The target is a UPF0033 domain-containing protein from Rhodobacterales, possibly one domain of it: MKADDEIDASGLLCPLPVLRLRKKMKCLEKGLVIKIFSDDPAAEIDIPHFCMEGNHKILRKNISENGPGITFYIKKC

The starting binder is a nanobody: EVQLQASGGGLVQAGGSLRLSCAASRSDDDLFFFGWYRQAPGKQRELVASIYRSGFTLYPDSVKGRFAISRDNAENTVYLQMNSLKPEDTAVYYCNTVTEDEEFFWGQGTQVTVSS

Folding the sequences together gives this model.
């Protein structure tokens, strides 16, 4: 899947992945897609919650094959 | 320049309850997040509760249903209500806050000891 921007949140503890995503979303044009990777255990819960609060759509969720971590593709709506 | 003062620790019997408090020195709106962590001897520090400015809360399974974090809207204070305490909850408990500028501030620890 193609993304218009991305965040590598490796090694960032809660709530930093959400904060980085929030900041990127402020500058992203509606309809564009951002990719974010996080290896923080809380990201599976707090990133989807952030998307729900902001009415952003999660297009894809991929669990890492080679270690801890999760990737989201999120459309700004 | 946020100072956090954690209090409320002590000795309690298993099955008992404690309420921890974490007071922040600043009253503005840039505090995005508060967290409670604990560290037992020989173990890594672990998150036990978090509250976002939005009111969203998150708990690990080890304490879910027993611990509750809340925020006093009139004060820059967060609380951790700890119920049904077990000896394995014995640890030093720390609070932190994180600003919108990604700055972390940590309080001094408060000891919680749960006797069997």
């Amino acid at each position: 899947m193609k993304a218009d921007d991305e965040i590598d949140a490796s090694g960032l503890l809660c709530p930093l992945p959400v904060l980085r995503l929030r900041k990127k979303m402020k500058c992203l044009e509606k309809g564009l897609v951002i990719k974010i990777f996080s290896d923080d255990p809380a990201a599976e819960i707090d990133i989807p919650h952030f998307c729900m609060e902001g009415n952003h759509k999660i297009l894809r969720k991929n669990i890492s094959e080679n270690g801890p971590g999760i990737t989201f593709y999120i459309k700004k709506c | 320049e946020v100072q956090l003062q954690a209090s409320g620790g002590g000795l309690v019997q298993a099955g008992g309850s404690l309420r921890l408090s974490c007071a922040a020195s600043r009253s503005d709106d840039d505090l995005f997040f508060f967290g409670w962590y604990r560290q037992a001897p020989g173990k890594q520090r672990e998150l036990v509760a978090s509250i976002y400015r939005s009111g969203f809360t998150l708990y690990p399974d080890s304490v879910k249903g027993r611990f509750a974090i809340s925020r006093d809207n009139a004060e820059n204070t967060v609380y951790l209500q700890m119920n049904s305490l077990k000896p394995e909850d014995t640890a030093v408990y720390y609070c932190n806050t994180v600003t919108e500028d990604e700055e972390f501030f940590w309080g001094q620890g408060t000891q919680v000891t749960v006797s069997s």

The site on the target comprises the loop residues Leu13, Cys14 and Pro15 and two helical stretches. One carries Leu16, Val18, Leu19, Arg20 and Arg22, and the other Ala42, Ile45, Asp46 and His49. Nanobody numbering is sequential along the chain. All structures and binding effects here are computed rather than measured. Each variant is built on and compared with the baseline, the best design so far.

What does p.Phe33Leu/p.Phe56Ser do to the starting design?

The variant is predicted to bind worse. In CDR1, Phe33 rests against the target's Cys14 and Pro15, whereas leucine reaches only Pro15. In CDR2, Phe56 lies on the target's Asp46 and His49, and serine trades that packing for hydrogen bonds to His49 and Glu53. Losing either ring could account for the result.

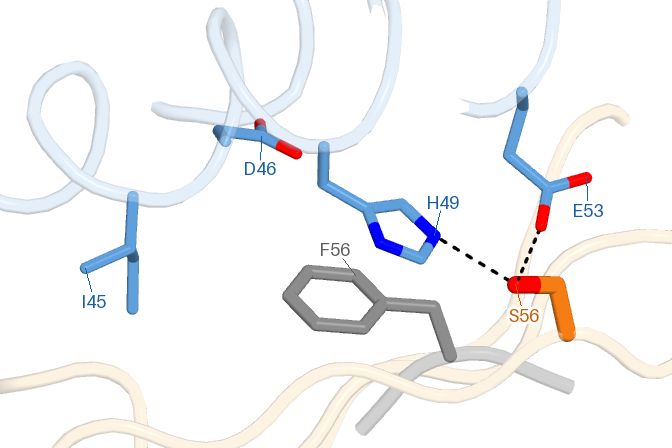
The p.Phe56Ser site near target Ile45, Asp46, His49 and Glu53, with the old side chain gray, the new one orange and target residues blue. The close-ups each come from a single predicted structure, whose polar contacts are dashed; some don't hold up in repeat predictions, and the text doesn't count them.

How does p.Phe56Tyr/p.Phe104Met fare?

The predicted effect is negative. Tyr56 keeps the ring against the target's His49 but no longer packs on Asp46. In CDR3, Met104 meets the target's Leu16 just as phenylalanine does. The lost Asp46 contact is a possible cause, although the two mutations cannot be judged separately.

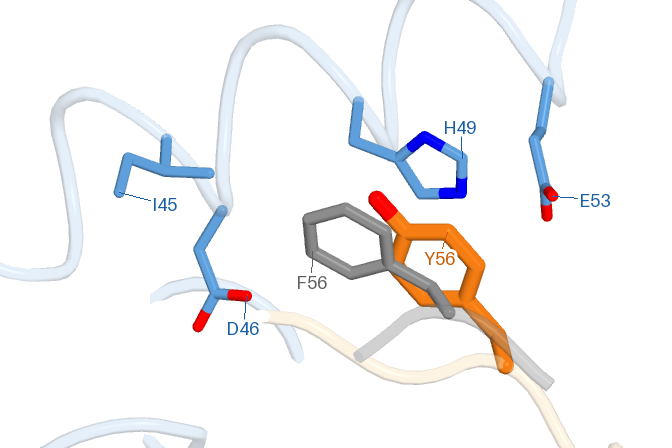
The p.Phe56Tyr site with target Ile45, Asp46, His49 and Glu53.

What follows from p.Phe33Leu/p.Glu100Phe?

This pair is expected to hurt. Leu33 again misses the target's Cys14. In CDR3, Glu100 forms a salt bridge with the target's Arg22, while phenylalanine merely leans against that arginine, keeping the backbone hydrogen bond to target Lys23. Leaving a positive charge without its partner may add to the cost of the lost packing.

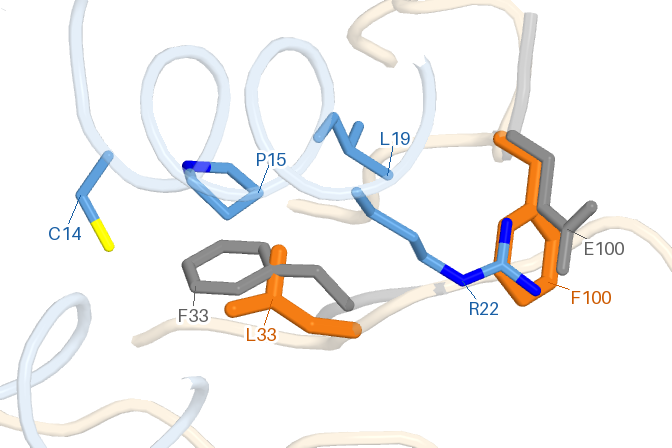
The p.Glu100Phe/p.Phe33Leu sites with target Cys14, Pro15, Leu19 and Arg22.

What happens with p.Arg53Asp/p.Leu58Ile, both in CDR2?

The design is predicted to bind worse. Asp53 turns a close approach of like charges into a salt bridge with the target's Arg22, which would ordinarily be favorable. However, Ile58 leaves the target's Ala42 and Ile45, where leucine sits, and meets Asp46 instead. Giving up nonpolar neighbors for a charged one may outweigh the new bridge.

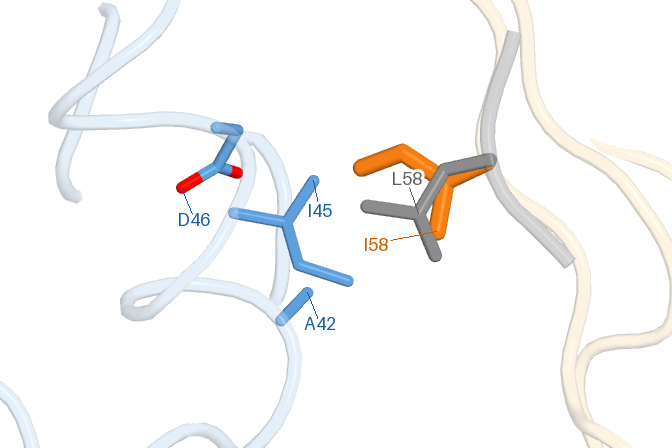
The p.Leu58Ile site with target Ala42, Ile45 and Asp46.

What is the effect of p.Tyr52Gly?

It is expected to hurt a great deal. Tyr52 in CDR2 packs against the target's Pro15 and Asp46 and hydrogen-bonds to Asp46, linking the loop to a helix. Glycine makes no lasting contact, and the binder's Phe56 also comes off Asp46. The tyrosine thus appears both to grip the target and to support a neighbor.

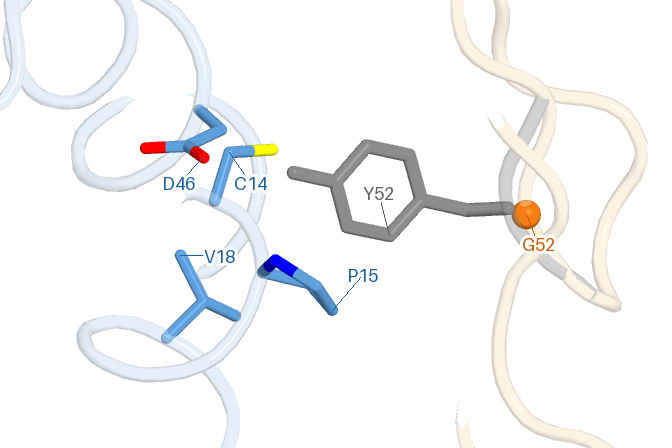
The p.Tyr52Gly site with target Cys14, Pro15, Val18 and Asp46.

How does p.Ser54Thr compare?

The predicted effect is neutral, and the baseline keeps its serine. Ser54 in CDR2 only grazes the target's Glu53, while threonine forms a hydrogen bond to it. Such a bond at the edge of an interface competes with water, which may be why it brings no clear gain.

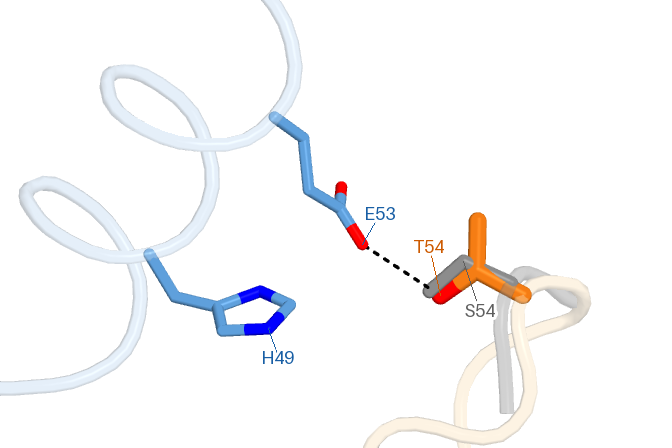
The p.Ser54Thr site with target His49 and Glu53.

What comes of p.Phe56Asn/p.Phe104Leu?

This variant is predicted to bind far worse. It removes the ring that covers the target's Asp46 and His49 along with the one that touches Leu16. The model cannot place the nanobody reliably, so there are no new contacts to interpret and no way to divide the blame.

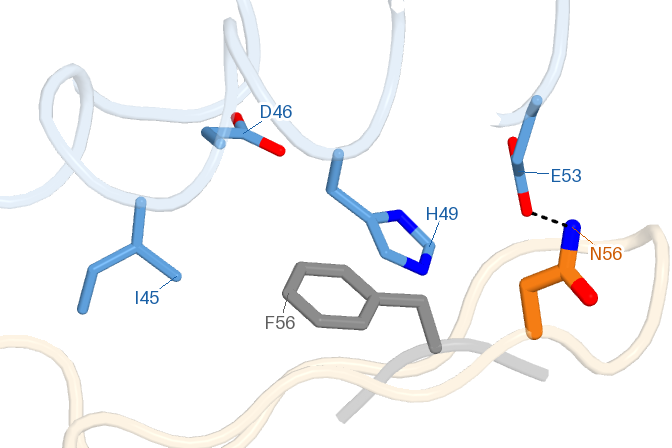
The p.Phe56Asn site with target Ile45, Asp46, His49 and Glu53.

What does p.Phe33Val do by itself?

Its predicted effect is negative. Valine retains the target's Pro15 but loses Cys14, and the binder's Glu100 loses its backbone hydrogen bond to target Lys23. Leucine falls short of Cys14 too, suggesting that this position needs the reach of a ring to cover both loop residues.

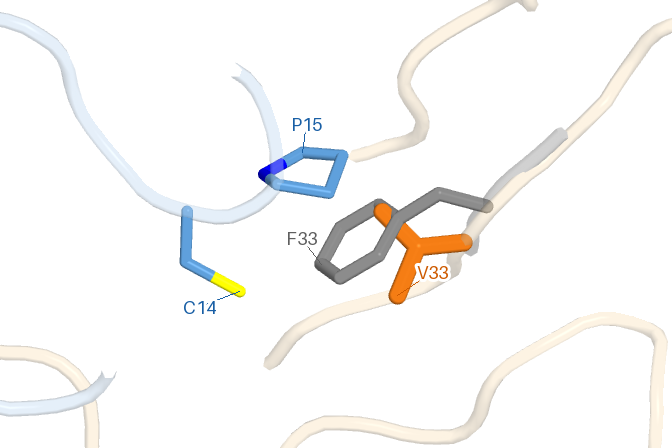
The p.Phe33Val site with target Cys14 and Pro15.

Where does p.Tyr52Leu leave the design?

It is predicted to bind worse. Leucine holds none of tyrosine's contacts with the target's Pro15 and Asp46, and it has no hydroxyl to offer the aspartate. The penalty is smaller than with glycine, perhaps because some bulk remains to support nearby side chains, but hydrophobicity alone seems insufficient.

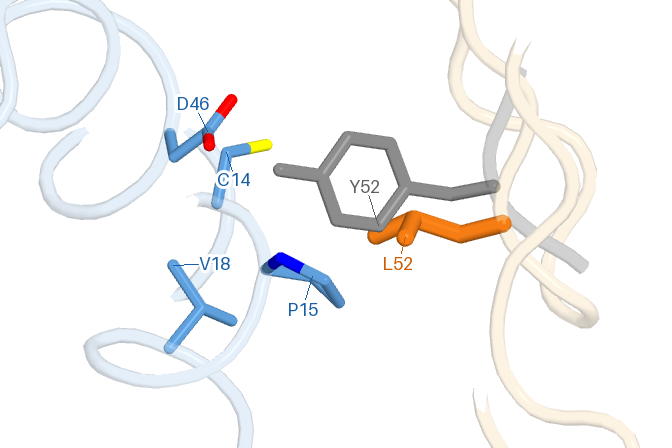
The p.Tyr52Leu site with target Cys14, Pro15, Val18 and Asp46.

How does p.Phe104Val turn out?

It is expected to help, and Val104 joins the baseline. Valine only brushes the target's Leu16, on which phenylalanine packs, while the binder's Glu102 gains a contact with target Leu19. A smaller side chain may let CDR3 settle more comfortably. The contacts do not fully explain the gain, since the Leu19 contact also appears in the unfavorable variant containing Met104.

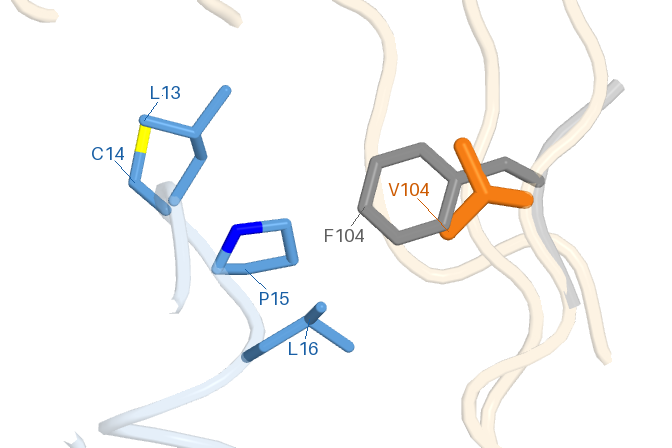
The p.Phe104Val site with target Leu13, Cys14, Pro15 and Leu16.

What about p.Phe56Ser alone on this baseline?

The mutation is expected to hurt. Serine again swaps packing on the target's Asp46 and His49 for hydrogen bonds to His49 and Glu53, and the binder's Tyr52 stops packing on Asp46. Other contacts appear, including a hydrogen bond from the binder's Tyr37 to the backbone of target Cys14. Together they apparently cannot replace the broad face of the ring.

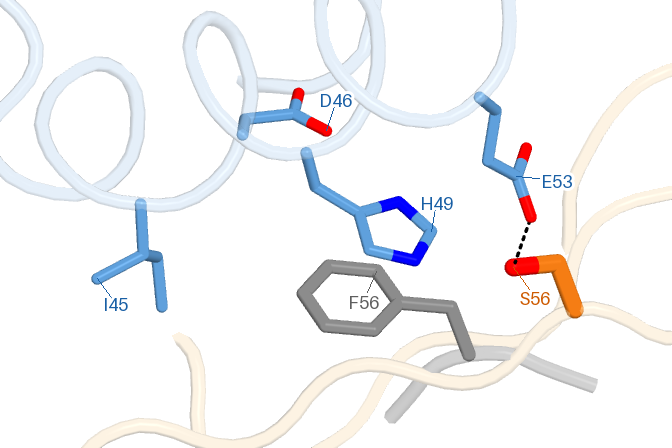
The p.Phe56Ser site with target Ile45, Asp46, His49 and Glu53.

What results from p.Thr99Asp/p.Asp101Gly in CDR3?

The predicted effect is negative. Before and after, position 99 makes only glancing contact with the target's Leu19, and position 101 with Lys23. The contacts offer no explanation, though moving a charge and introducing a flexible glycine could unsettle the loop.

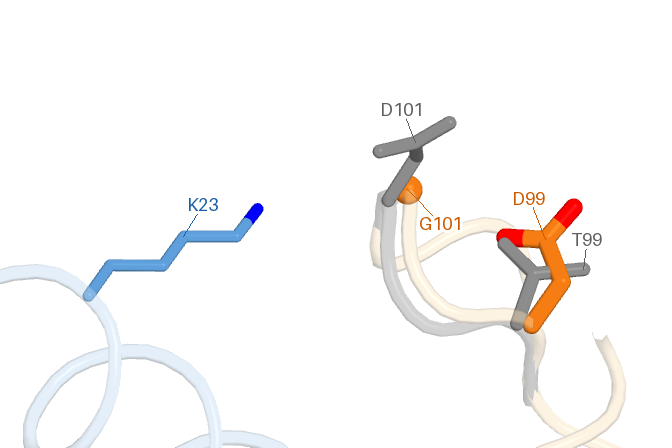
The p.Thr99Asp/p.Asp101Gly sites with target Lys23.

How does the design respond to p.Phe33Leu/p.Tyr52Phe?

It is predicted to bind much worse, and no trustworthy pose emerges. The pair removes the ring against the target's Cys14 and Pro15 and the hydroxyl that bonds to Asp46. Weakening two neighboring anchors together may be too much, but the hydroxyl's own share remains unknown.

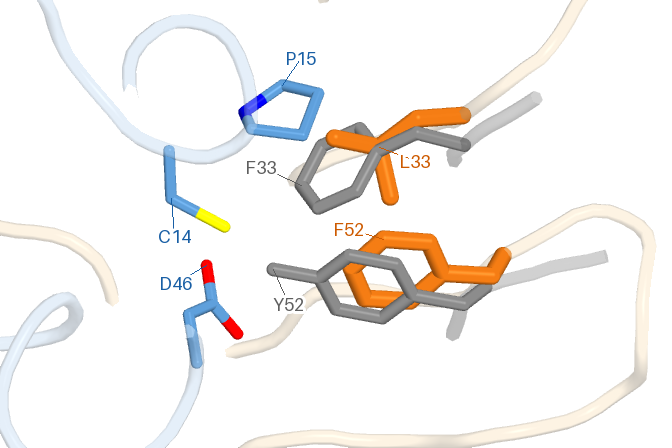
The p.Tyr52Phe/p.Phe33Leu sites with target Cys14, Pro15 and Asp46.

What does p.Phe32Trp/p.Phe56Tyr bring?

The predicted effect is strongly negative. In CDR1, Trp32 keeps phenylalanine's contacts with the target's Pro15 and Leu19 and extends to Arg22. Tyr56 again holds the target's His49 without Asp46, and the binder's Tyr52 loses its packing on Asp46 as well. Both variants with Tyr56 fare poorly, so the larger tryptophan need not be the cause.

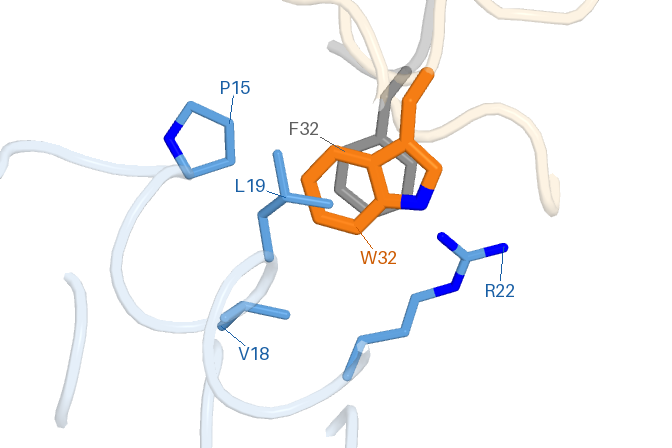
The p.Phe32Trp site with target Pro15, Val18, Leu19 and Arg22.

What is the outcome of p.Phe56Val?

Valine is expected to hurt severely. It touches the target's Glu53 but neither Asp46 nor His49, and the binder's Tyr52 no longer packs on Asp46. The binder's Leu58 picks up a contact with that aspartate, to little apparent benefit. Position 56 seems to need a particular shape as well as a nonpolar side chain.

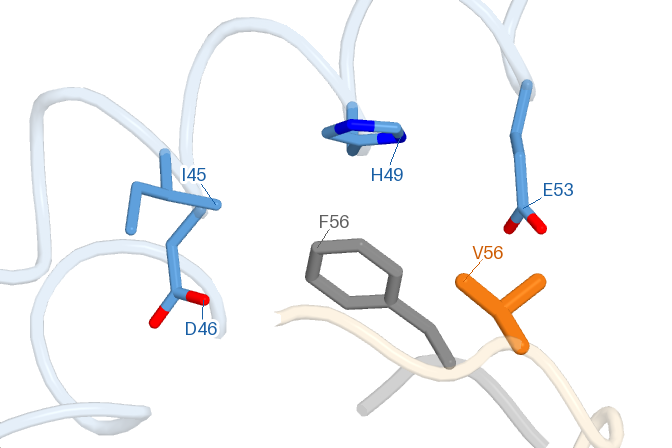
The p.Phe56Val site with target Ile45, Asp46, His49 and Glu53.

And what of p.Phe56Thr?

This variant is predicted to bind far worse. Threonine packs on the target's His49 and hydrogen-bonds to Glu53, but both it and the binder's Tyr52 lack packing on Asp46. Threonine and valine branch close to the backbone, which may suit this spot even less than serine's small side chain.

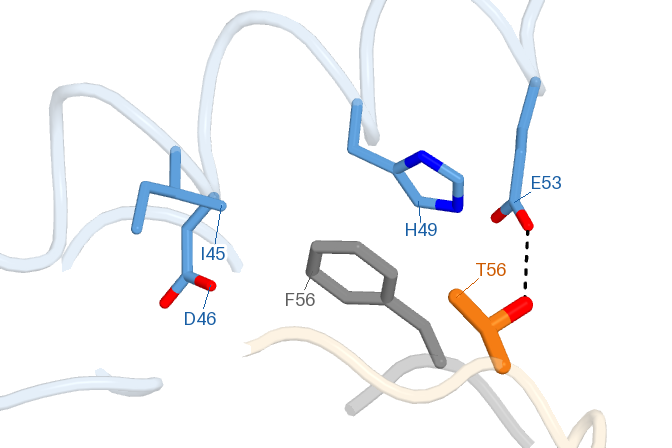
The p.Phe56Thr site with target Ile45, Asp46, His49 and Glu53.

How does p.Phe32Tyr/p.Ser54Pro perform?

The predicted effect is positive, and both mutations enter the baseline. Tyr32 preserves the ring's packing on the target's Pro15 and Leu19. Pro54 gives up serine's faint touch on target Glu53, and the binder's Arg53 is no longer close to the like-charged target Arg22. Proline may stiffen CDR2 in a useful shape, and less repulsion could contribute, but neither mutation can be credited alone.

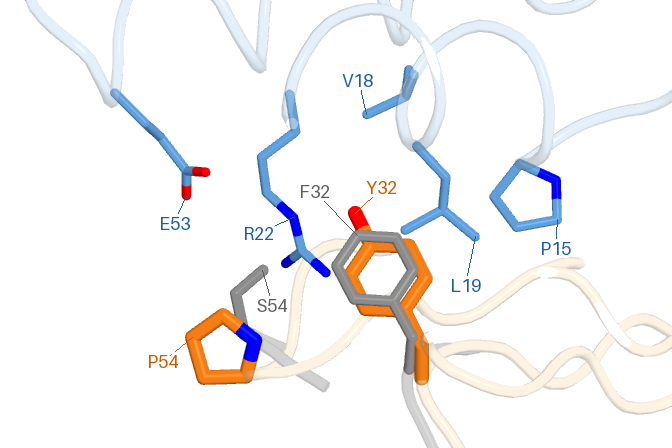
The p.Phe32Tyr/p.Ser54Pro sites with target Pro15, Val18, Leu19, Arg22 and Glu53.

What happens when p.Phe56Ser/p.Thr99Val is added?

The pair is expected to hurt badly, and the baseline stands. Ser56 again hydrogen-bonds to the target's His49 and Glu53 in place of the ring's packing, while Val99 loses threonine's slight contact with target Leu19. The nanobody shifts, and its Tyr32, Tyr52 and Leu58 lose their packing on target Pro15, Asp46 and Ala42, respectively. Ser56 is unfavorable alone, so it probably explains part of the loss.

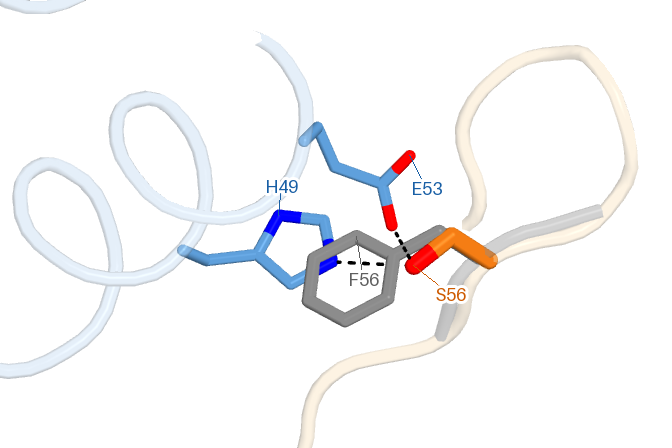
The p.Phe56Ser site with target His49 and Glu53, with the old binder laid onto the new pose.

The best design overall carries p.Phe32Tyr/p.Ser54Pro/p.Phe104Val. It has a confidently modelled interface and is predicted to bind far better than the starting nanobody: EVQLQASGGGLVQAGGSLRLSCAASRSDDDLYFFGWYRQAPGKQRELVASIYRPGFTLYPDSVKGRFAISRDNAENTVYLQMNSLKPEDTAVYYCNTVTEDEEVFWGQGTQVTVSS

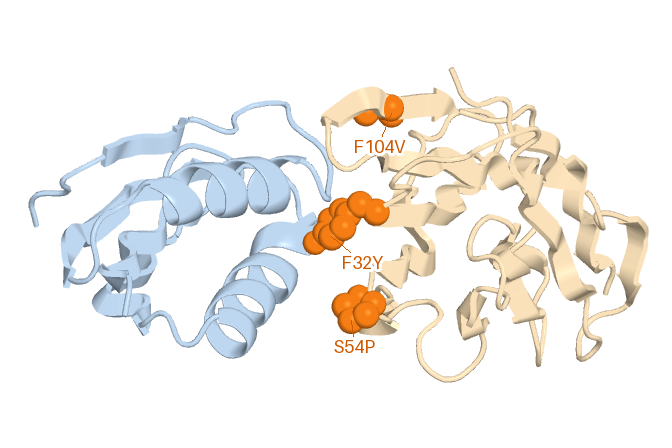
The whole final complex, with the target pale blue, the binder pale orange and side chains that differ from the start as orange spheres.

The predictions favor a binder that surrounds the target's Pro15 with aromatic and nonpolar side chains. Binder Tyr32 spans Pro15 and Leu19, Phe33 covers Cys14 and Pro15, and Val98 adds to the packing on the proline. Tyr52 links Pro15 to the target's Asp46 with its ring and hydroxyl. Phe56 lies across target Asp46 and His49, and no replacement tried matches it.

Around this core, the modelled interface places the binder's Leu58 on target Ala42 and Ile45. The binder's acidic Glu100 and Glu102 pair with target Arg22 and Arg20, respectively, and Glu102 also packs on Leu16 and Leu19. Support for these positions is less direct, since none is mutated alone. At the margins, the predictions favor a compact valine at binder position 104, and proline at 54 together with tyrosine at 32.

The changes they disfavor most consistently are shrinking the rings at binder positions 33, 52 and 56, and trading aromatic packing on the target's Asp46 and His49 for hydrogen bonds from small side chains.